Client: What is the target?

Consultant: A BRCT domain-containing protein from Agaricales fungi, possibly just one domain of it.

Client: Here is its sequence: MYLHFGGYKCTPEQIHALFKARGVELVEGWYTVLANRYLSKENLKARLRSYDYEGHHCFLIVTHKTTTDDSIPSRRGVSFEENDHARSIKAEMGLQDVEFVTTAVYV

And the starting minibinder: QNLNFIIVSVRIERDEDDPNKLYVFFKIQASKETAKELKRRILRRFAEKDDVDIELYKGKDGNWYLNIQIDKEDLQ

Structure prediction before any mutation:
């Protein structure tokens, strides 16, 4: 099956800066734990996930998720739109310079 | 079967603010490919859950860290 995520693709440096500006000191190995604790406490409907992109360790601030089964060809595009919810997260987190992307992981 | 890895340590913590949230931290000696396959298997097991988060991270000590956030009810 495929997991599809829509959200804002960030470097570790961008994520560190975003959360530091909000009073959260992220430490290596604990980025998702500390970030998602903050997002939950602030009632922001987004999740931080780790993400490999072209051999680089990156993060995705996920605003959309769905699954598709193996009966659907892997090339059947799931494409999330940057909707009002995503734009709310974008504004709240200061993600104006960050690309909204859709990505898939086979599991 | 056929995965070669060593669990060096496991640590479980409760979320300070949400009594239903647990964090499970695995420290693992494995190849990159084996660590990624372990992550994939956990993702598949919890694919239908919206509240399970997984981070796979290679430490400077050469071990892999597989960090999982999960609701208590999903461990039953």
């Amino acid at each position: 099956m495929y997991l599809h995520f829509g959200g804002y693709k960030c470097t570790p440096e961008q994520i560190h800066a975003l959360f530091k500006a909000r009073g959260v000191e992220l430490v290596e190995g604990w980025y998702t734990v500390l970030a998602n604790r903050y997002l939950s406490k602030e009632n922001l409907k987004a999740r931080l996930r780790s993400y490999d992109y072209e051999g680089h360790h990156c993060f995705l601030i996920v605003t959309h998720k769905t699954t598709t089964d193996d009966s659907i060809p892997s090339r059947r595009g799931v494409s999330f739109e940057e909707n009002d919810h995503a734009r709310s997260i974008k504004a709240e987190m200061g993600l104006q310079d960050v690309e909204f992307v859709t990505t898939a992981v086979y599991v | 079967q056929n995965l070669n890895f060593i669990i060096v340590s496991v640590r479980i913590e409760r979320d300070e603010d949400d009594p239903n949230k647990l964090y499970v931290f695995f420290k693992i000696q494995a190849s990159k490919e084996t660590a990624k396959e372990l992550k994939r298997r956990i993702l598949r097991r919890f694919a239908e859950k919206d509240d399970v988060d997984i981070e796979l991270y290679k430490g400077k000590d050469g071990n892999w860290y597989l960090n999982i956030q999960i609701d208590k009810e999903d461990l039953q």

Where is the site?

Consultant: It spans the target's G29/W30 loop, the helical stretch from T32 to K41, and strand residues including M1, L3, R47, R49, K65 and V107. All structures here are computed, and effects on binding are inferred from their scores, not measured. Each step modifies the running best, and only improvements carry forward.

Client: What about Y57W? The binder's Y57 rests on target E28 and G29.

Consultant: Computed binding is essentially unchanged, so tyrosine stays. Tryptophan covers the same residues, and its larger ring apparently adds little.

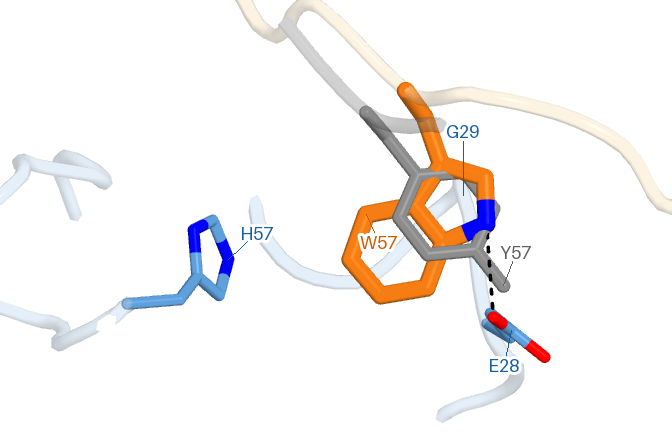
Y57W near target E28, G29 and H57, with the old side chain gray, the new one orange and target residues blue. Dashes in these pictures mark polar contacts in a single prediction; a bond that most other predictions lack is treated as absent in the text.

Client: And E16K, at a binder loop position with no lasting target contact?

Consultant: The score is about level, so E16 stays. Lysine finds no steady partner either, which may be why reversing the charge matters little.

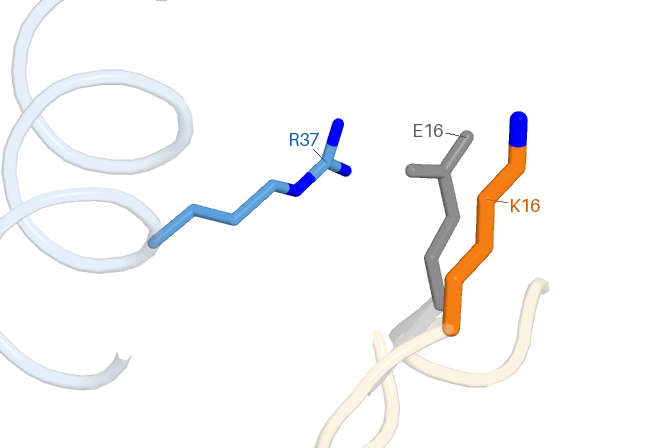
E16K with target R37.

Client: K21R/L56V/Y57F? Binder K21 sits near the target's similarly charged R47, L56 grazes target S50 and H57, and Y57 lies against the target loop.

Consultant: This is superior by the score and becomes the running best. Binder F57 now packs on target G29 and W30, R21 remains near target R47, and V56 makes no steady contact. Binder E13 also gains a salt bridge to target R37. Ring packing against the tryptophan may help, but no replacement can be credited alone.

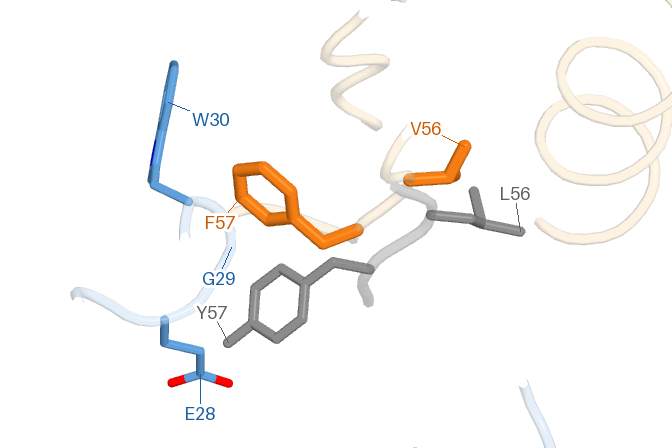
Y57F and L56V near target E28, G29 and W30.

Client: D53L? This binder strand aspartate hydrogen-bonds to target T32, and both packs and forms a salt bridge with target R49.

Consultant: Computed binding goes up, and L53 carries forward. Leucine packs against target R47 and R49, while binder L43 regains contact with target L3. Arginine has a hydrocarbon stem beneath its charged tip, and covering those stems may be worth more than the salt bridge.

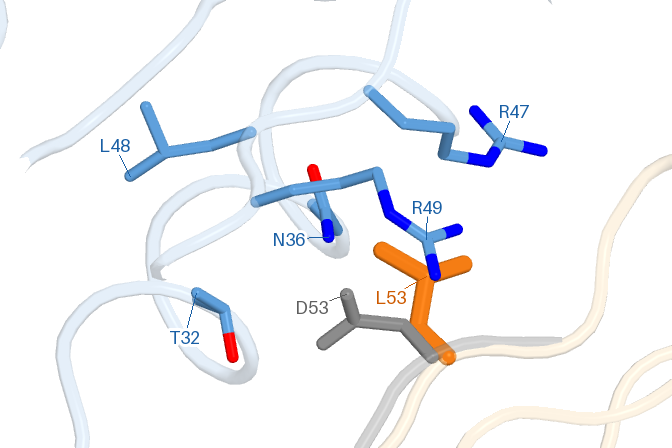
D53L among target T32, N36, R47 and R49.

Client: K49E/L53A/N67I? Binder K49 makes a backbone hydrogen bond to target K65, L53 lies on the arginines, and N67 touches target W30 and V33.

Consultant: That is predicted to diminish binding sharply. In the binder, E49 loses the bond, A53 only skims the surface, and I67 keeps just target W30. Alanine is probably too short to replace leucine's packing, though the other losses may contribute.

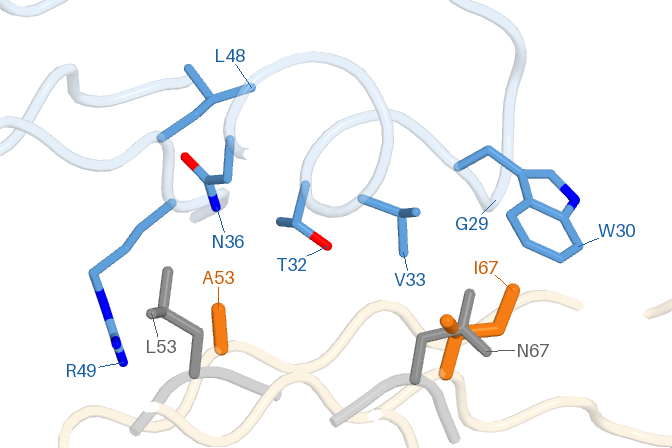
N67I and L53A near target W30, V33 and R49.

Client: F25D/E48S/L53E? Binder F25 covers target W30 and V33, E48 hydrogen-bonds to target T67, and L53 contacts target R47 and R49.

Consultant: The variant is far inferior by the score. Binder D25 loses target V33, S48 touches target M1 instead, and E53 forms a salt bridge with target R49 but leaves R47. Putting charges on nonpolar contact surfaces is a plausible cost.

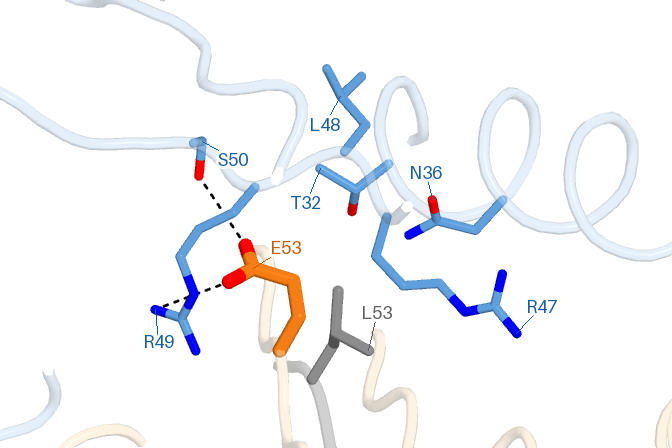
L53E near target R47, R49 and S50.

Client: F25Q/R40Q/V52A? Besides F25's ring contacts, binder R40 leans on target V107, and V52 makes a backbone hydrogen bond to target R49.

Consultant: Computed binding goes down steeply. The binder cannot be placed reliably, so there are no trustworthy contacts to explain why.

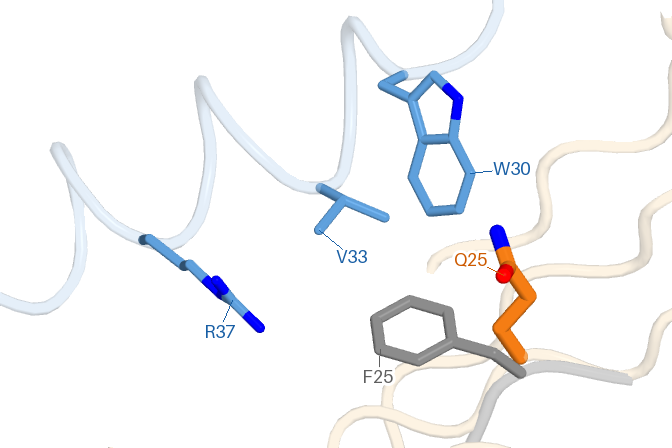
F25Q, overlaid on the earlier design's pose, with target W30, V33 and R37.

Client: R40F/A47V/L53W? Binder R40 meets target V107, A47 bonds through its backbone to target K65, and L53 sits on the arginine stems.

Consultant: By the score, this is greatly inferior, and its placement is uncertain. Added bulk could crowd the interface, but that is conjecture.

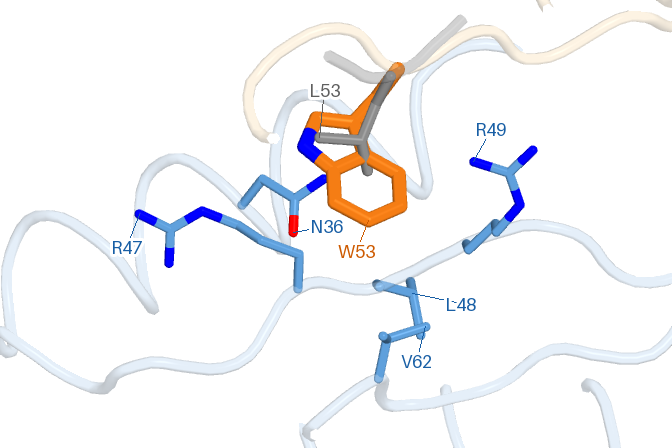
L53W with target N36, R47, R49 and V62.

Client: A47K/E55Q/F57V? Binder A47 has that backbone bond, E55 rests on target T32, and F57 on target G29 and W30.

Consultant: A large drop in binding is predicted. No dependable arrangement emerges, so the cause stays open.

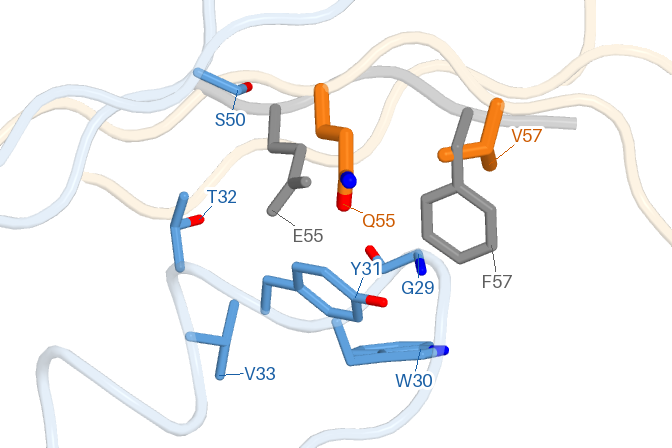
E55Q and F57V, overlaid on the earlier design's pose, near target G29, W30 and T32.

Client: E55Q/F57Y/Q69I? Binder E55 touches target T32, F57 covers the target loop, and Q69 hydrogen-bonds to target T32 and N36.

Consultant: Computed binding goes down. Binder Q55 adds hydrogen bonding to target T32, but Y57 loses target W30, and I69 merely packs on T32. Isoleucine's side chain cannot reproduce glutamine's hydrogen bonds, which may be part of the cost.

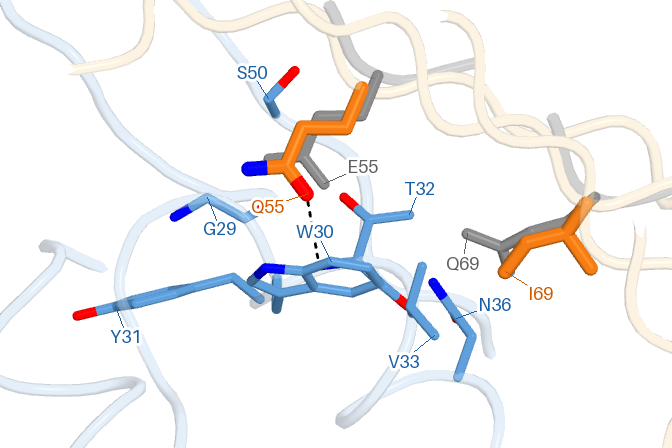
E55Q and Q69I around target T32, V33 and N36.

Client: A47Y by itself? The binder alanine's contact is its backbone bond to target K65.

Consultant: It is predicted to diminish binding considerably. Tyrosine keeps that bond and reaches target M1, L3 and T67, yet binder K49 loses its bond to target K65 and binder D51 stops packing on target R47. The large ring may disturb the surrounding binder loop, so more contact need not help.

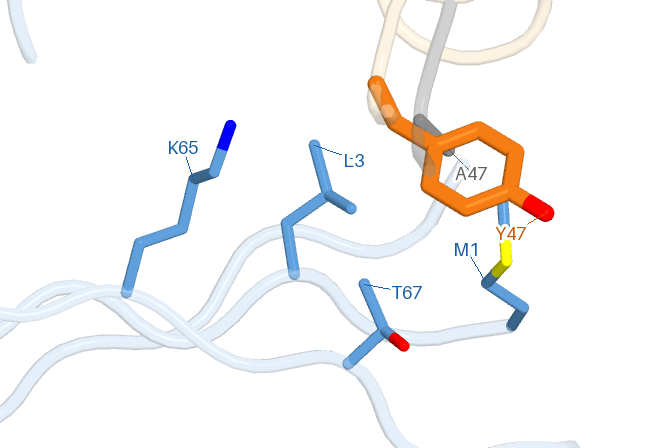
A47Y among target M1, L3, K65 and T67.

Client: Y23I? This binder strand tyrosine spans target V33 and R37.

Consultant: Isoleucine is much inferior by the score. It retains only target V33, from which binder F25 and N67 both withdraw. A short, branched side chain probably cannot match the ring's reach along the arginine.

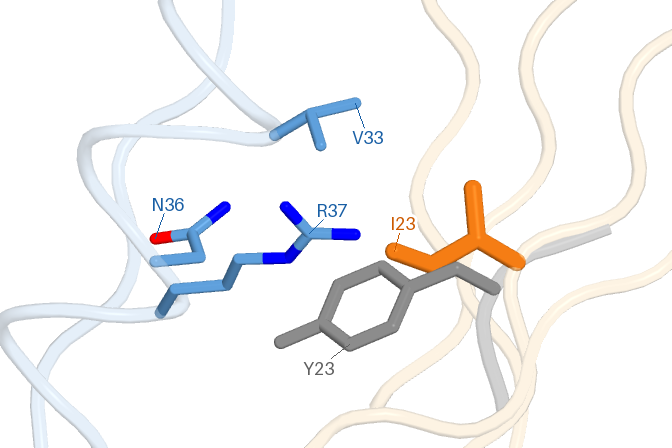
Y23I beside target V33, N36 and R37.

Client: R44K/D50E/D51E? Binder R44 packs on target V107 and hydrogen-bonds to its backbone. D50 brushes target K65, and D51 has packing and a salt bridge with target R47.

Consultant: Computed binding goes down, although every charge is preserved. Binder K44 loses the hydrogen bond, E51 keeps the bridge without the packing, and E50 still only brushes its neighbour. Side-chain shape seems to matter alongside charge.

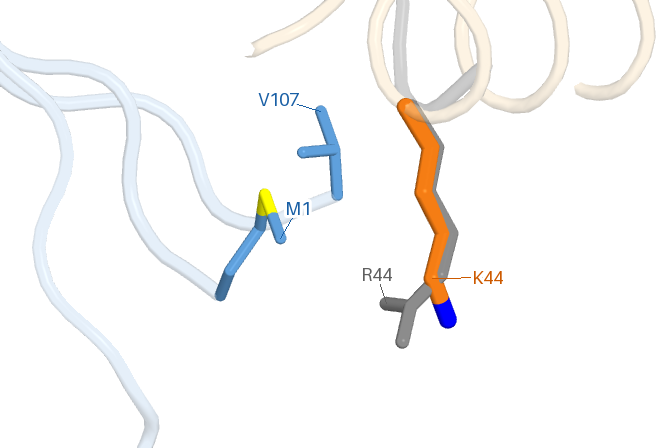
R44K with target M1 and V107.

Client: L43D/D50E/Q69N? Binder L43 nestles against target L3 and V107, D50 skims target K65, and Q69 bonds to target T32 and N36.

Consultant: These are predicted to diminish binding. Binder D43 exchanges its packing for a salt bridge to target R49, E50 grazes target R47, and the shorter N69 loses its hydrogen bonds. The bridge probably fails to repay those losses.

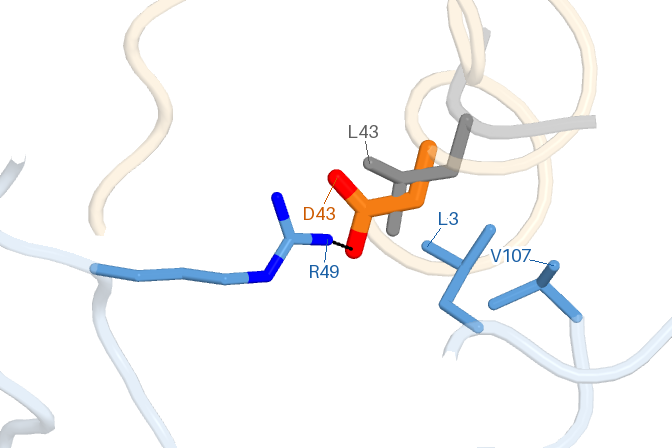
L43D near target L3, R49 and V107.

Client: N67E? The binder asparagine lies against target W30 and V33.

Consultant: Computed binding goes down a long way. Glutamate keeps only target V33, and binder Q69 loses its bond to target T32. A longer, charged side chain likely fits this largely nonpolar patch poorly.

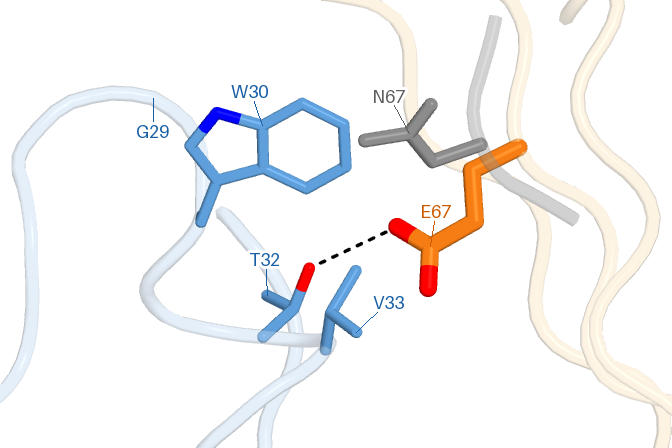
N67E near target G29, W30, T32 and V33.

Client: D17L/D50E/I54V? Binder D17 packs on target K41, D50 brushes target K65, and I54 has no regular contact.

Consultant: This set is predicted to boost binding and becomes the running best. Binder L17 packs on target K41, while E50 and V54 engage no more than before. Leucine may suit the lysine's hydrocarbon stem, but its effect is not isolated. Binder Y23 and N67 also lose target V33, so the contacts explain the gain only partly.

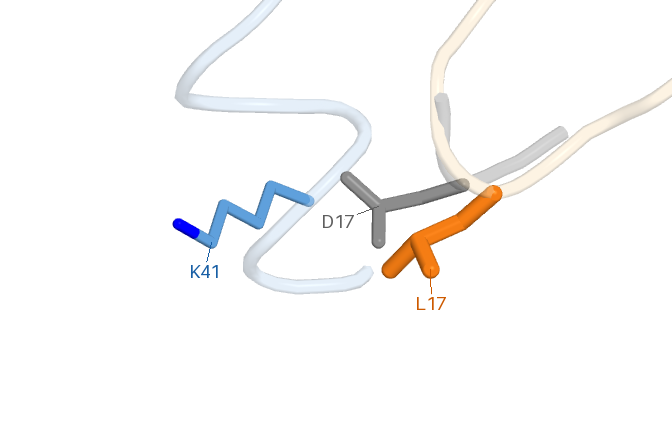
D17L beside target K41.

Client: Y23V? The binder tyrosine now rests on target R37.

Consultant: Valine is inferior by the score. Like isoleucine, it touches target V33 and misses R37, again suggesting that the ring's reach matters.

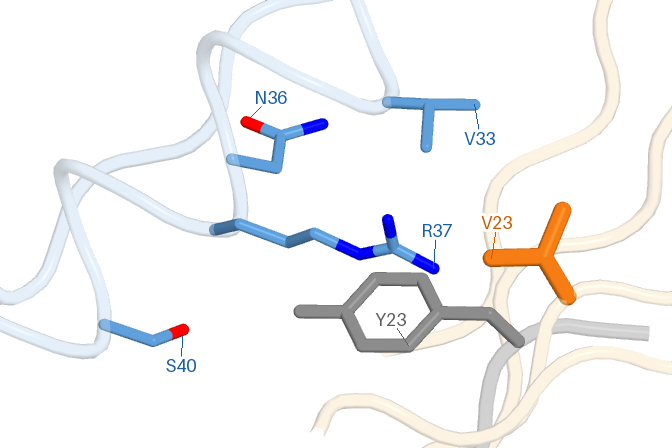
Y23V with target V33, N36, R37 and S40.

Client: L22G/F25L/L43E? Binder L22 has no stable target contact, F25 covers target W30 and V33, and L43 meets target L3 and V107.

Consultant: Computed binding goes down markedly. Binder L25 keeps only target W30, and E43 trades packing for a bridge to target R49, as aspartate does. That trade may be costly, and G22, still without contact, could loosen the binder's strand.

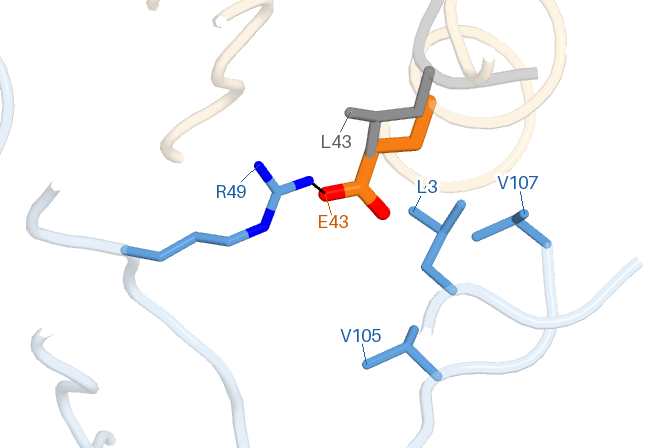
L43E near target L3, R49, V105 and V107.

Client: F25L/K27T/A47P? Binder F25 has those same contacts, K27 has none that persist, and A47 touches target M1 and bonds to target K65.

Consultant: The score hardly moves, so none is kept. The binder shifts position: L25 packs on target W30, T27 grazes it, and P47 keeps target M1 but loses the backbone bond. Leucine at 25 and proline at 47 thus appear tolerable, at least in this altered arrangement.

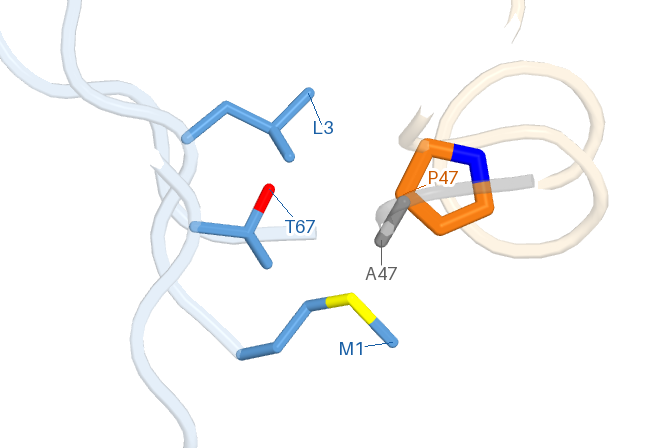
A47P near target M1, L3 and T67.

Client: Which design is best overall?

Consultant: The one carrying D17L/K21R/D50E/D53L/I54V/L56V/Y57F. It is far superior to the start by the score, with a confidently predicted interface.

Its sequence is: QNLNFIIVSVRIERDELDPNRLYVFFKIQASKETAKELKRRILRRFAEKEDVLVEVFKGKDGNWYLNIQIDKEDLQ

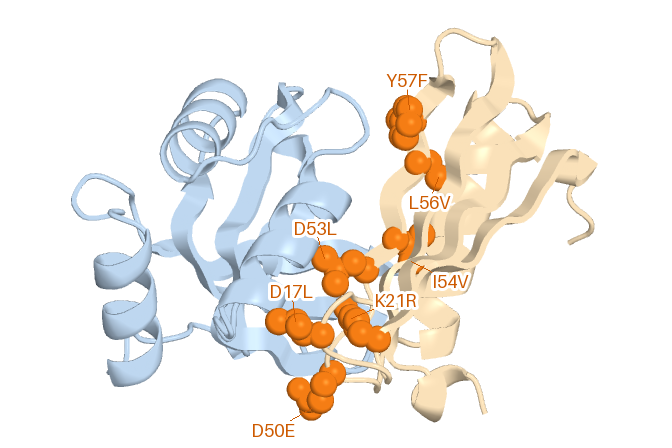
The final complex, with the target pale blue, the binder pale orange and side chains differing from the start as orange spheres.

Client: So what does this target want from a binder?

Consultant: The predictions favor nonpolar packing, even beside positive charges. The clearest cases are binder L53 on target R47 and R49, and the ring of binder Y23 on target R37. With evidence only from combined replacements, they also favor binder L17 on target K41, L43 on target L3 and V107, and hydrophobic side chains at 25 and 57 around target W30.

Among polar contacts, they favor keeping binder R44 at target V107, D51 at target R47, and Q69 at target T32 and N36, though none is varied alone. Binder position 47 appears to need a compact residue, and 67 prefers asparagine to glutamate.

They disfavor short branched residues at binder position 23, tyrosine at 47, and, more tentatively, acids at 25, 43 or 53. On this surface, a salt bridge gained at the expense of packing looks like a poor trade.